Side-chain replacements in a minibinder against a glyoxalase-family protein

The starting design was a 77-residue, four-helix minibinder set against a glyoxalase/fosfomycin resistance/dioxygenase domain-containing protein from Staphylococcaceae. All structures here were computed, so every effect on binding is a prediction rather than a measurement.

Target sequence: MIKAVQYFNYSNALEALEFYEKNFDAVINTKIMASDPKFAAGLDEMGMSAEDAETFVMNAEFEVLGQRFMASSTWQHKDIDNSGAIITFVFDSNNEEELNAVTNLYNKAVEAGCRVDMKLGPTEWTRYFASFKDPYSINWMISGE

Starting binder: SPNNLSNAEVAEIVKEILQLIARARKTGSEELAAEYWRRVEELLAKLEENGVDADFAIKQVYMAIADEPGGLEGFFQ

The predicted pose of the binder on its target:
């Protein structure tokens, strides 16, 4: 079975994952750090300090609302432009459990200080829509059907 | 446009980049280090010109080397 999985690059993926775990109820399934002993012999060779290795995510997998994502840190903390890419949670607005789950996500995102571009509520095209940007430059949308 | 580099060619370019970085960092010669860093820049540009995300490719190859017999210790010998 073919699956599509979103892959995020962050200048500090560890901080982003911690933010999602705390504030989006993310489940971290896999987290491979540059500080893992199998990379120890490469740290000096590549010029990576032990301190930087403690926060550098080589590869991670996590879930939000049961949806799977991947992440990694960028070398040299390169800035990433995500302005044209948006993660949209599409849900059945007549499904009370789905509506409650996305509403909880939105409320927690607001409480965590995400930039709200459109508040959760009705629009000209749907009863339930929201858009917000997290502190790690990812754009999120919630859209009922 | 099609990618002009095979996966095997990308892996070999990344391995060369990794070795050049290590050499640049180990040498006591500023002139040799500068030559190694210039070559690293050329190889990074070659990857990008052929549509390869160098940041991603380096991480994947680096992790693959770490999982091979001998690991990173053997690779940087």
């Amino acid at each position: 079975m073919i699956k599509a999985v979103q892959y995020f690059n962050y200048s500090n993926a560890l901080e982003a994952l911690e933010f999602y775990e705390k504030n989006f109820d993310a489940v971290i399934n896999t987290k491979i750090m540059a500080s893992d002993p199998k990379f120890a012999a490469g740290l000096d060779e590549m010029g990576m300090s032990a301190e930087d290795a403690e926060t550098f995510v080589m590869n991670a997998e996590f879930e939000v609302l049961g949806q799977r994502f991947m992440a990694s840190s960028t070398w040299q903390h390169k800035d990433i432009d995500n302005s044209g890419a948006i993660i949209t949670f599409v849900f059945d607005s007549n499904n009370e459990e789905e509506l409650n789950a996305v509403t909880n996500l939105y409320n927690k995102a607001v409480e965590a200080g995400c930039r709200v571009d459109m508040k959760l509520g009705p629009t000209e095209w749907t009863r339930y829509f929201a858009s917000f940007k997290d502190p790690y430059s990812i754009n999120w949308m919630i859209s009922g059907e | 446009s099609p990618n002009n580099l095979s996966n095997a060619e990308v892996a070999e370019i990344v391995k060369e980049i990794l070795q050049l970085i290590a050499r640049a960092r180990k040498t006591g010669s500023e002139e040799l280090a500068a030559e190694y860093w210039r070559r690293v820049e050329e190889l990074l540009a070659k990857l990008e010109e052929n549509g390869v995300d160098a940041d991603f490719a380096i991480k994947q190859v680096y992790m693959a080397i770490a999982d091979e017999p001998g690991g990173l210790e053997g690779f940087f010998q």

The binder's third helix lay across the target's Tyr7, Phe39, Met58 and Trp75. Its first helix met the target stretch from Asp44 to Gly47, and its fourth covered target residues from Phe39 to Met46.

The first mutant carried I21R, in helix 1, where isoleucine had rested against the target's Met46. With I21R introduced, predicted affinity held about steady. The arginine hydrogen-bonded to the backbone of target Glu45, while the binder's Leu18 and Arg25 left Met46. A polar gain may have offset a hydrophobic loss, and the starting design remained the current lead.

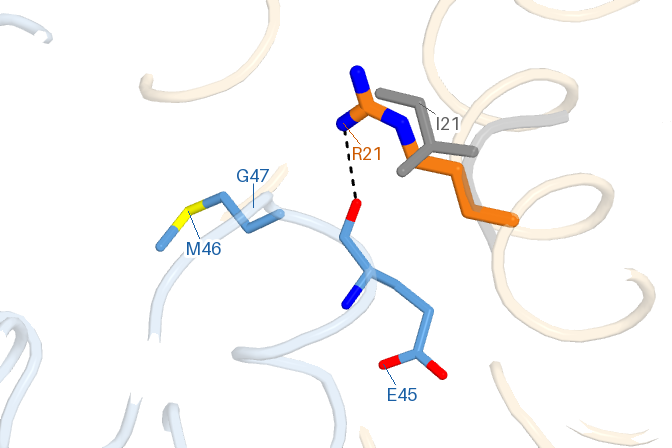
I21R beside target Glu45, Met46 and Gly47, with the old side chain gray, the new one orange and target residues blue. In every panel, a dashed line is a polar contact in that particular model; a bond that most other predictions lack is treated as absent in the text.

D55R replaced a helix 3 aspartate that touched the target's Thr74 and Trp75 and hydrogen-bonded to the Trp75 backbone. It was unfavorable for predicted binding. Arginine only grazed that loop and lost the bond, probably because it cannot accept a hydrogen bond as a carboxylate does.

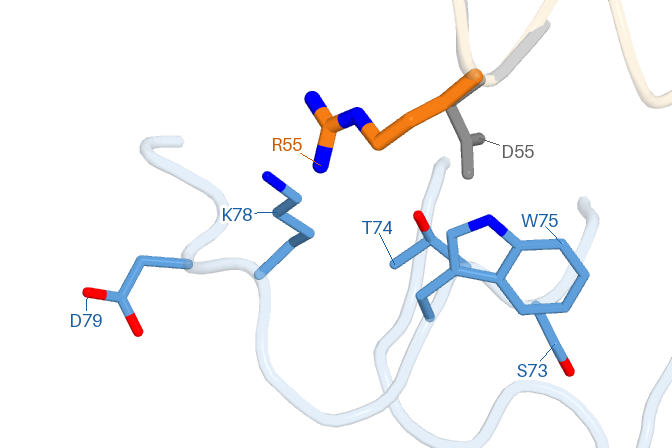
D55R with target Thr74, Trp75, Lys78 and Asp79.

L72F enlarged a helix 4 leucine lying against the target's Phe39. Modelled binding, given L72F, dropped. The ring also reached target Ala41 and Gly42, but the binder's Phe76 lost Met46, so the extra bulk may have disturbed neighboring packing.

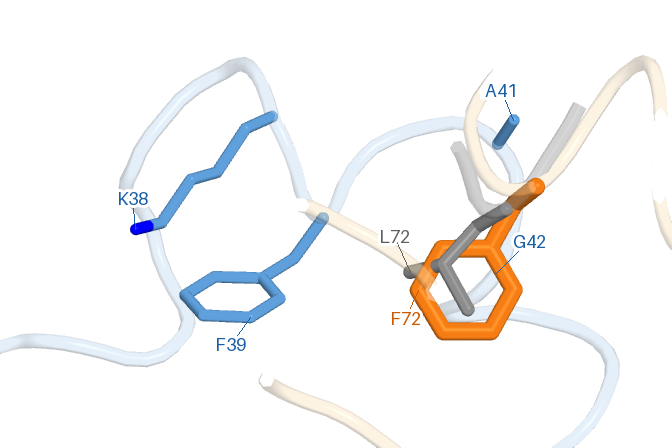
L72F with target Phe39, Ala41 and Gly42.

F56L, K59Y and Y62W came together in helix 3. Phe56 had touched the target's Tyr7, and Tyr62 its Phe39, Met46 and Met58. Lys59 had run along target Phe56, Met58 and Trp75, hydrogen-bonding to Ser72 and the Ser73 backbone. What happened to predicted binding was that it went down sharply. No reliable complex emerged. Losing lysine's bonds while crowding in larger rings is a plausible cause, but no single replacement can be blamed.

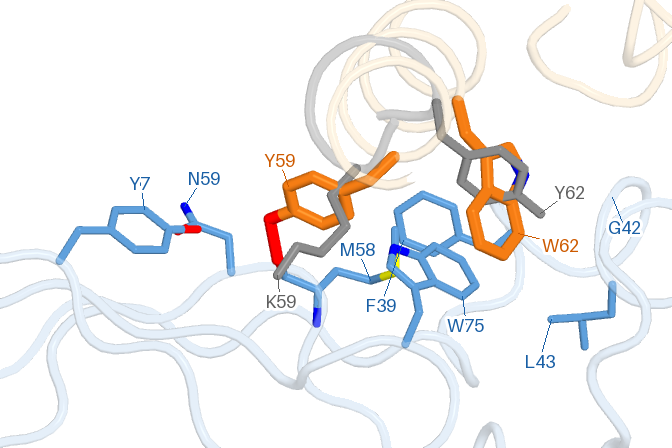
K59Y and Y62W among target Tyr7, Phe39, Met58 and Trp75.

M63Y changed a helix 3 methionine nestled among the target's Phe39, Met58 and Asn59. Introducing it gave a decline in computed binding. Tyrosine traded Asn59 for target Ile32, and the binder's Lys59 lost packing with Met58 and Ser72. A flexible chain seems to fit here better than a rigid ring.

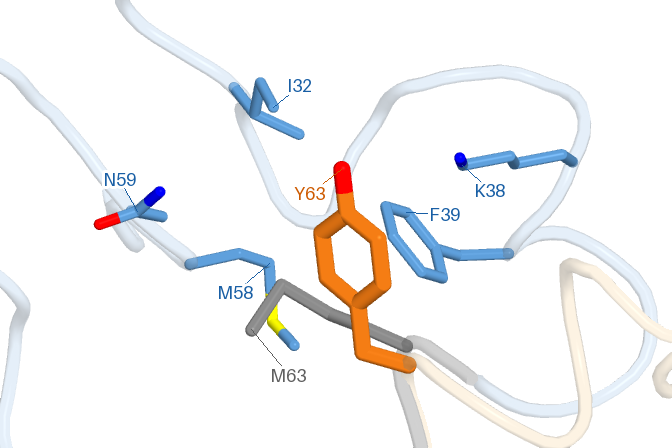
M63Y with target Ile32, Phe39, Met58 and Asn59.

The next mutant combined I21R with F75N and F76L in helix 4. Ile21 had touched target Met46, Phe75 had no consistent partner, and Phe76 had covered target Gly42, Glu45 and Met46. Think of this set as a predicted downgrade. Arg21 behaved as before, Asn75 found no partner, and Leu76 merely brushed Glu45. Since I21R alone was neutral, suspicion falls on the helix 4 pair.

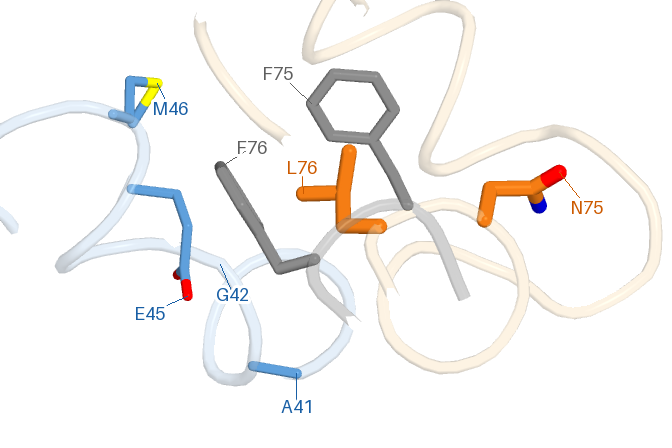
F76L and F75N near target Gly42, Glu45 and Met46.

D55H returned to the aspartate bonded to the backbone of target Trp75. With histidine introduced, predicted affinity fell. The ring leaned on target Trp75 and Lys78 without making that bond. As with arginine, other contacts apparently could not substitute for a short, well-placed acceptor.

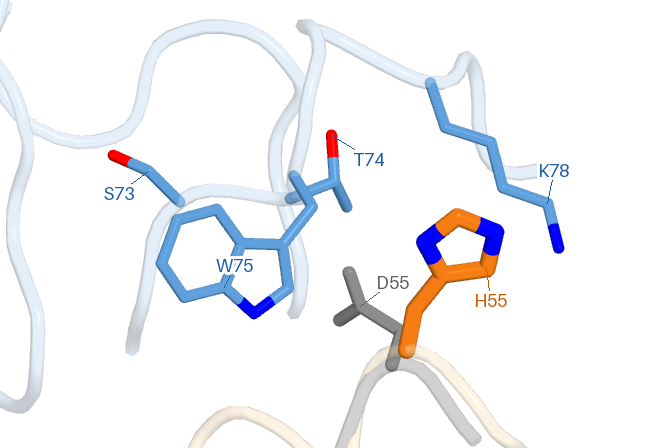
D55H with target Thr74, Trp75 and Lys78.

Y62F removed the hydroxyl from the ring lying against the target's Phe39, Met46 and Met58. It was favorable for predicted binding, and this mutant became the current lead. Phenylalanine contacted target Phe39, Gly42, Leu43 and Met58, while the binder's Leu72 gained Gly42 and its Arg25 bonded to the Glu45 backbone. This largely nonpolar site probably suits a ring with no hydroxyl to bury.

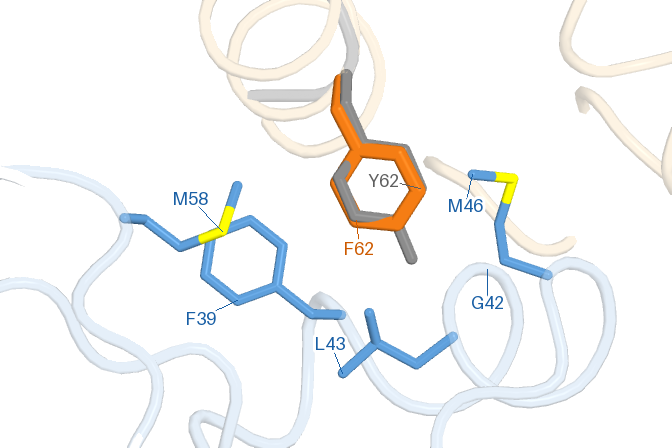
Y62F among target Phe39, Gly42, Leu43, Met46 and Met58.

L18A, R25Y and D55F were then made on that lead. In helix 1, Leu18 had touched target Met46, and Arg25 had lain along Met46 and Gly47 while bonding to the Glu45 backbone. Asp55 still held the target's Trp75 backbone. Predicted binding, given all three, dropped steeply. The complex could not be modelled with confidence, perhaps because polar anchors in separate helices went at once.

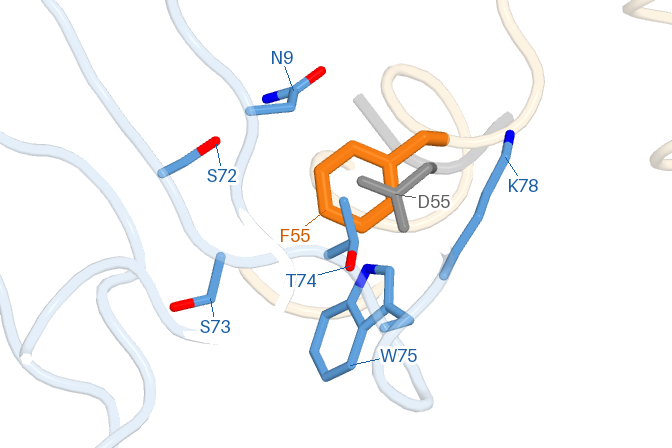
D55F near target Thr74, Trp75 and Lys78, with the mutant overlaid on the earlier design's pose.

R25Y was also tried alone, replacing the arginine beside target Glu45, Met46 and Gly47. What happened to predicted binding was that it went far down. Again there was no dependable pose, so this replacement could suffice to explain the previous mutant. Tyrosine lacks the charge and flexible hydrogen-bond donors that likely suit this acidic stretch.

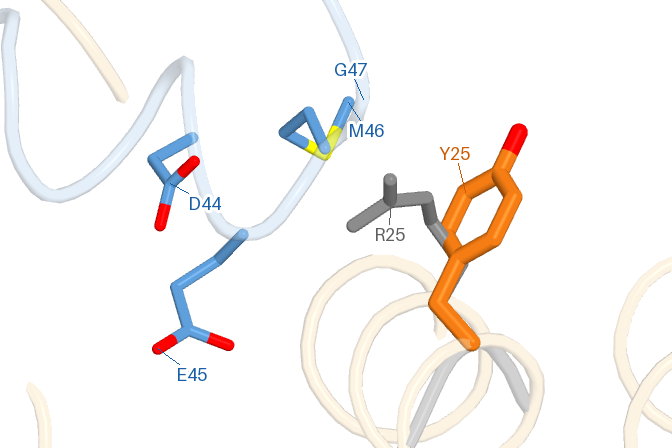
R25Y near target Asp44 through Gly47, with the mutant overlaid on the earlier design's pose.

I21V, E35R and F76A came next. Ile21 had touched target Met46, Glu35 in helix 2 had no regular partner, and Phe76 had lain against target Gly42 and Glu45. Introducing them gave an improvement in modelled binding, and all three joined Y62F in the current lead. Val21 met target Glu45 and Trp75, Arg35 had no lasting contact, and Ala76 skimmed Ala41 and Glu45. The binder's Leu18 shifted from Met46 to Glu45, and its Ala22 and Arg25 gained target Asp44, though Arg25 lost its Glu45 bond. Smaller side chains may have let helix 1 settle differently, but the credit cannot be divided.

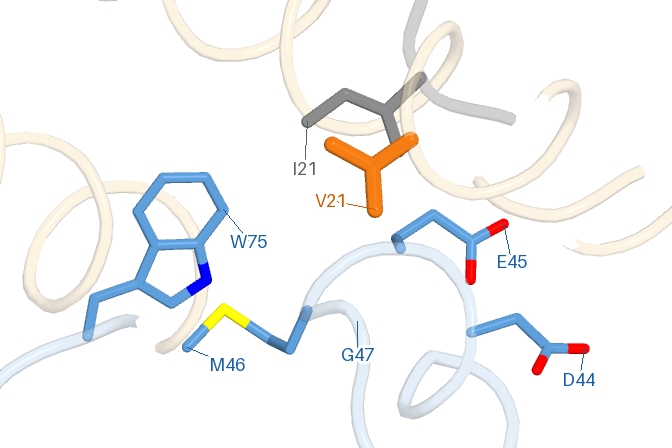
I21V with target Glu45, Met46 and Trp75.

Another mutant carried K26P, L44V and D55G. The binder's Lys26 had grazed target Asp44, its Leu44 in helix 2 had touched Trp75, and its Asp55 had contacted Thr74 and the Trp75 backbone. Think of this combination as a large predicted downgrade. Pro26 and Val44 had no steady partners, and Gly55 hardly reached Trp75. The lost hydrogen bond fits the other results at position 55, although proline and glycine could also have weakened their helices.

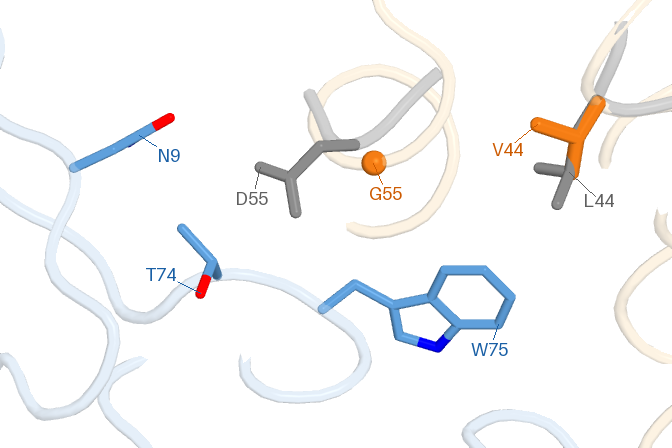
D55G and L44V near target Asn9, Thr74 and Trp75.

L18Y, I58V and F75A were made together. Leu18 and Phe75 had both contacted target Glu45, while Ile58 in helix 3 touched Met46 and Trp75. With these introduced, predicted affinity fell a long way. No trustworthy placement was found. Crowding at position 18 or gaps left by the smaller residues could be responsible.

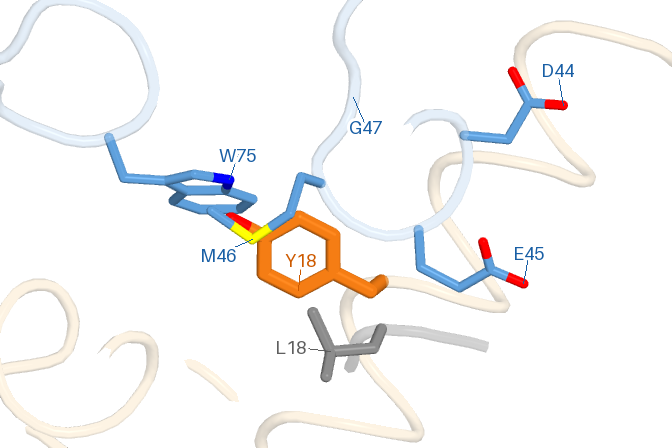
L18Y near target Glu45, Met46 and Trp75, with the mutant overlaid on the earlier design's pose.

I17V shortened a helix 1 residue that only just reached the target's Trp75. It was roughly neutral for predicted binding, and the current lead kept isoleucine. Valine made the same glancing contact, suggesting that the missing carbon contributed little.

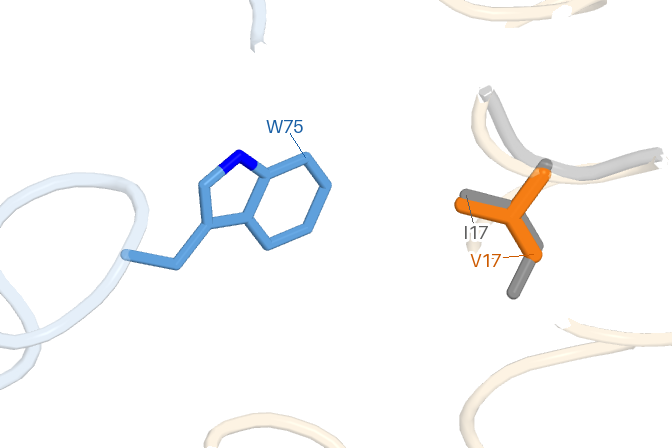
I17V beside target Trp75.

K26E, L72A and E73K followed. Lys26 had brushed target Asp44, Leu72 had covered Phe39, Ala41 and Gly42, and Glu73 in helix 4 had touched Ala41. Computed binding, given this set, dropped heavily. The binder had no convincing docked position. Stripping the cover from Phe39 and putting an acid near Asp44 are both plausible causes, and neither was tested separately.

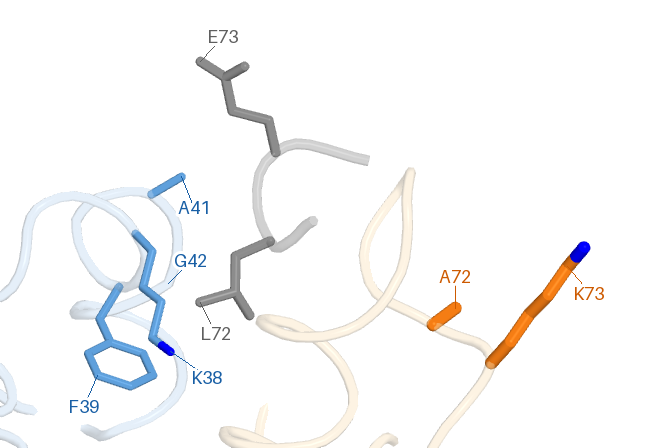
L72A and E73K near target Phe39, Ala41 and Gly42, with the mutant overlaid on the earlier design's pose.

V21R, A76L and Q77E changed the valine touching target Glu45 and Trp75, the alanine skimming Ala41 and Glu45, and a terminal glutamine with no steady partner. What happened to predicted binding was that it went down greatly. Arg21 bonded to the Glu45 backbone but left Trp75, and Leu76 met Glu45, while Glu77 found no partner. The binder's Asp53 gained a salt bridge to target Lys78, but its Arg25 lost both packing and a hydrogen bond with Gly47. Restoring bulk may have undone the fit of helix 1, though no replacement was isolated on this lead.

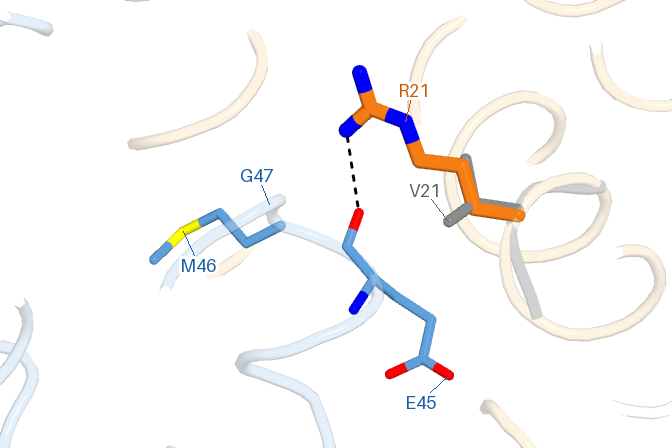
V21R with target Glu45, Met46 and Gly47, with the old binder overlaid on the new pose.

The best design overall carried I21V, E35R, Y62F and F76A. Its interface was confidently modelled, and its predicted binding was far better than the starting design's.

Final binder: SPNNLSNAEVAEIVKEILQLVARARKTGSEELAARYWRRVEELLAKLEENGVDADFAIKQVFMAIADEPGGLEGFAQ

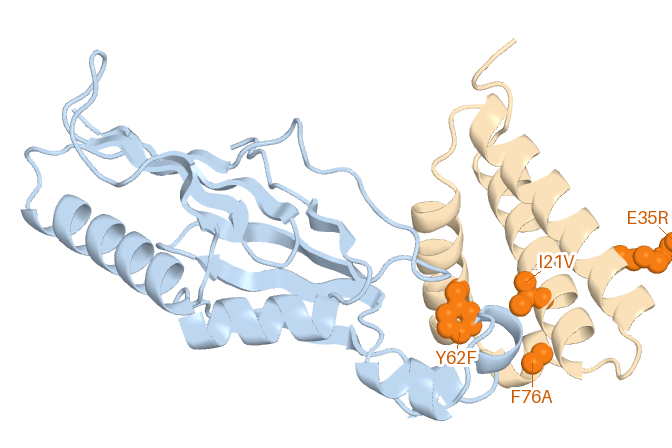
The whole final complex, with the target pale blue, the binder pale orange and side chains that differ from the start as orange spheres.

For this target, the predictions favor a hydrophobic center over its Phe39 and Met58, supplied by the binder's Phe62, Met63 and Leu72. Position 62 did better without a hydroxyl, and rings at 63 and 72 did worse. They also favor polar anchors on either side: binder Arg25, which ended up salt-bridged to target Asp44 and bonded to the Gly47 backbone, and binder Asp55, bonded to the Trp75 backbone. The binder's Lys59 bonds to target Ser72 and Ser73 and its Asp67 salt bridge to Lys38 persisted, though neither was tested alone. Small residues at binder positions 21 and 76 were favored as part of a set. The predictions argue against tyrosine at 25, giving up aspartate at 55, and adding bulk merely to reach more of the target.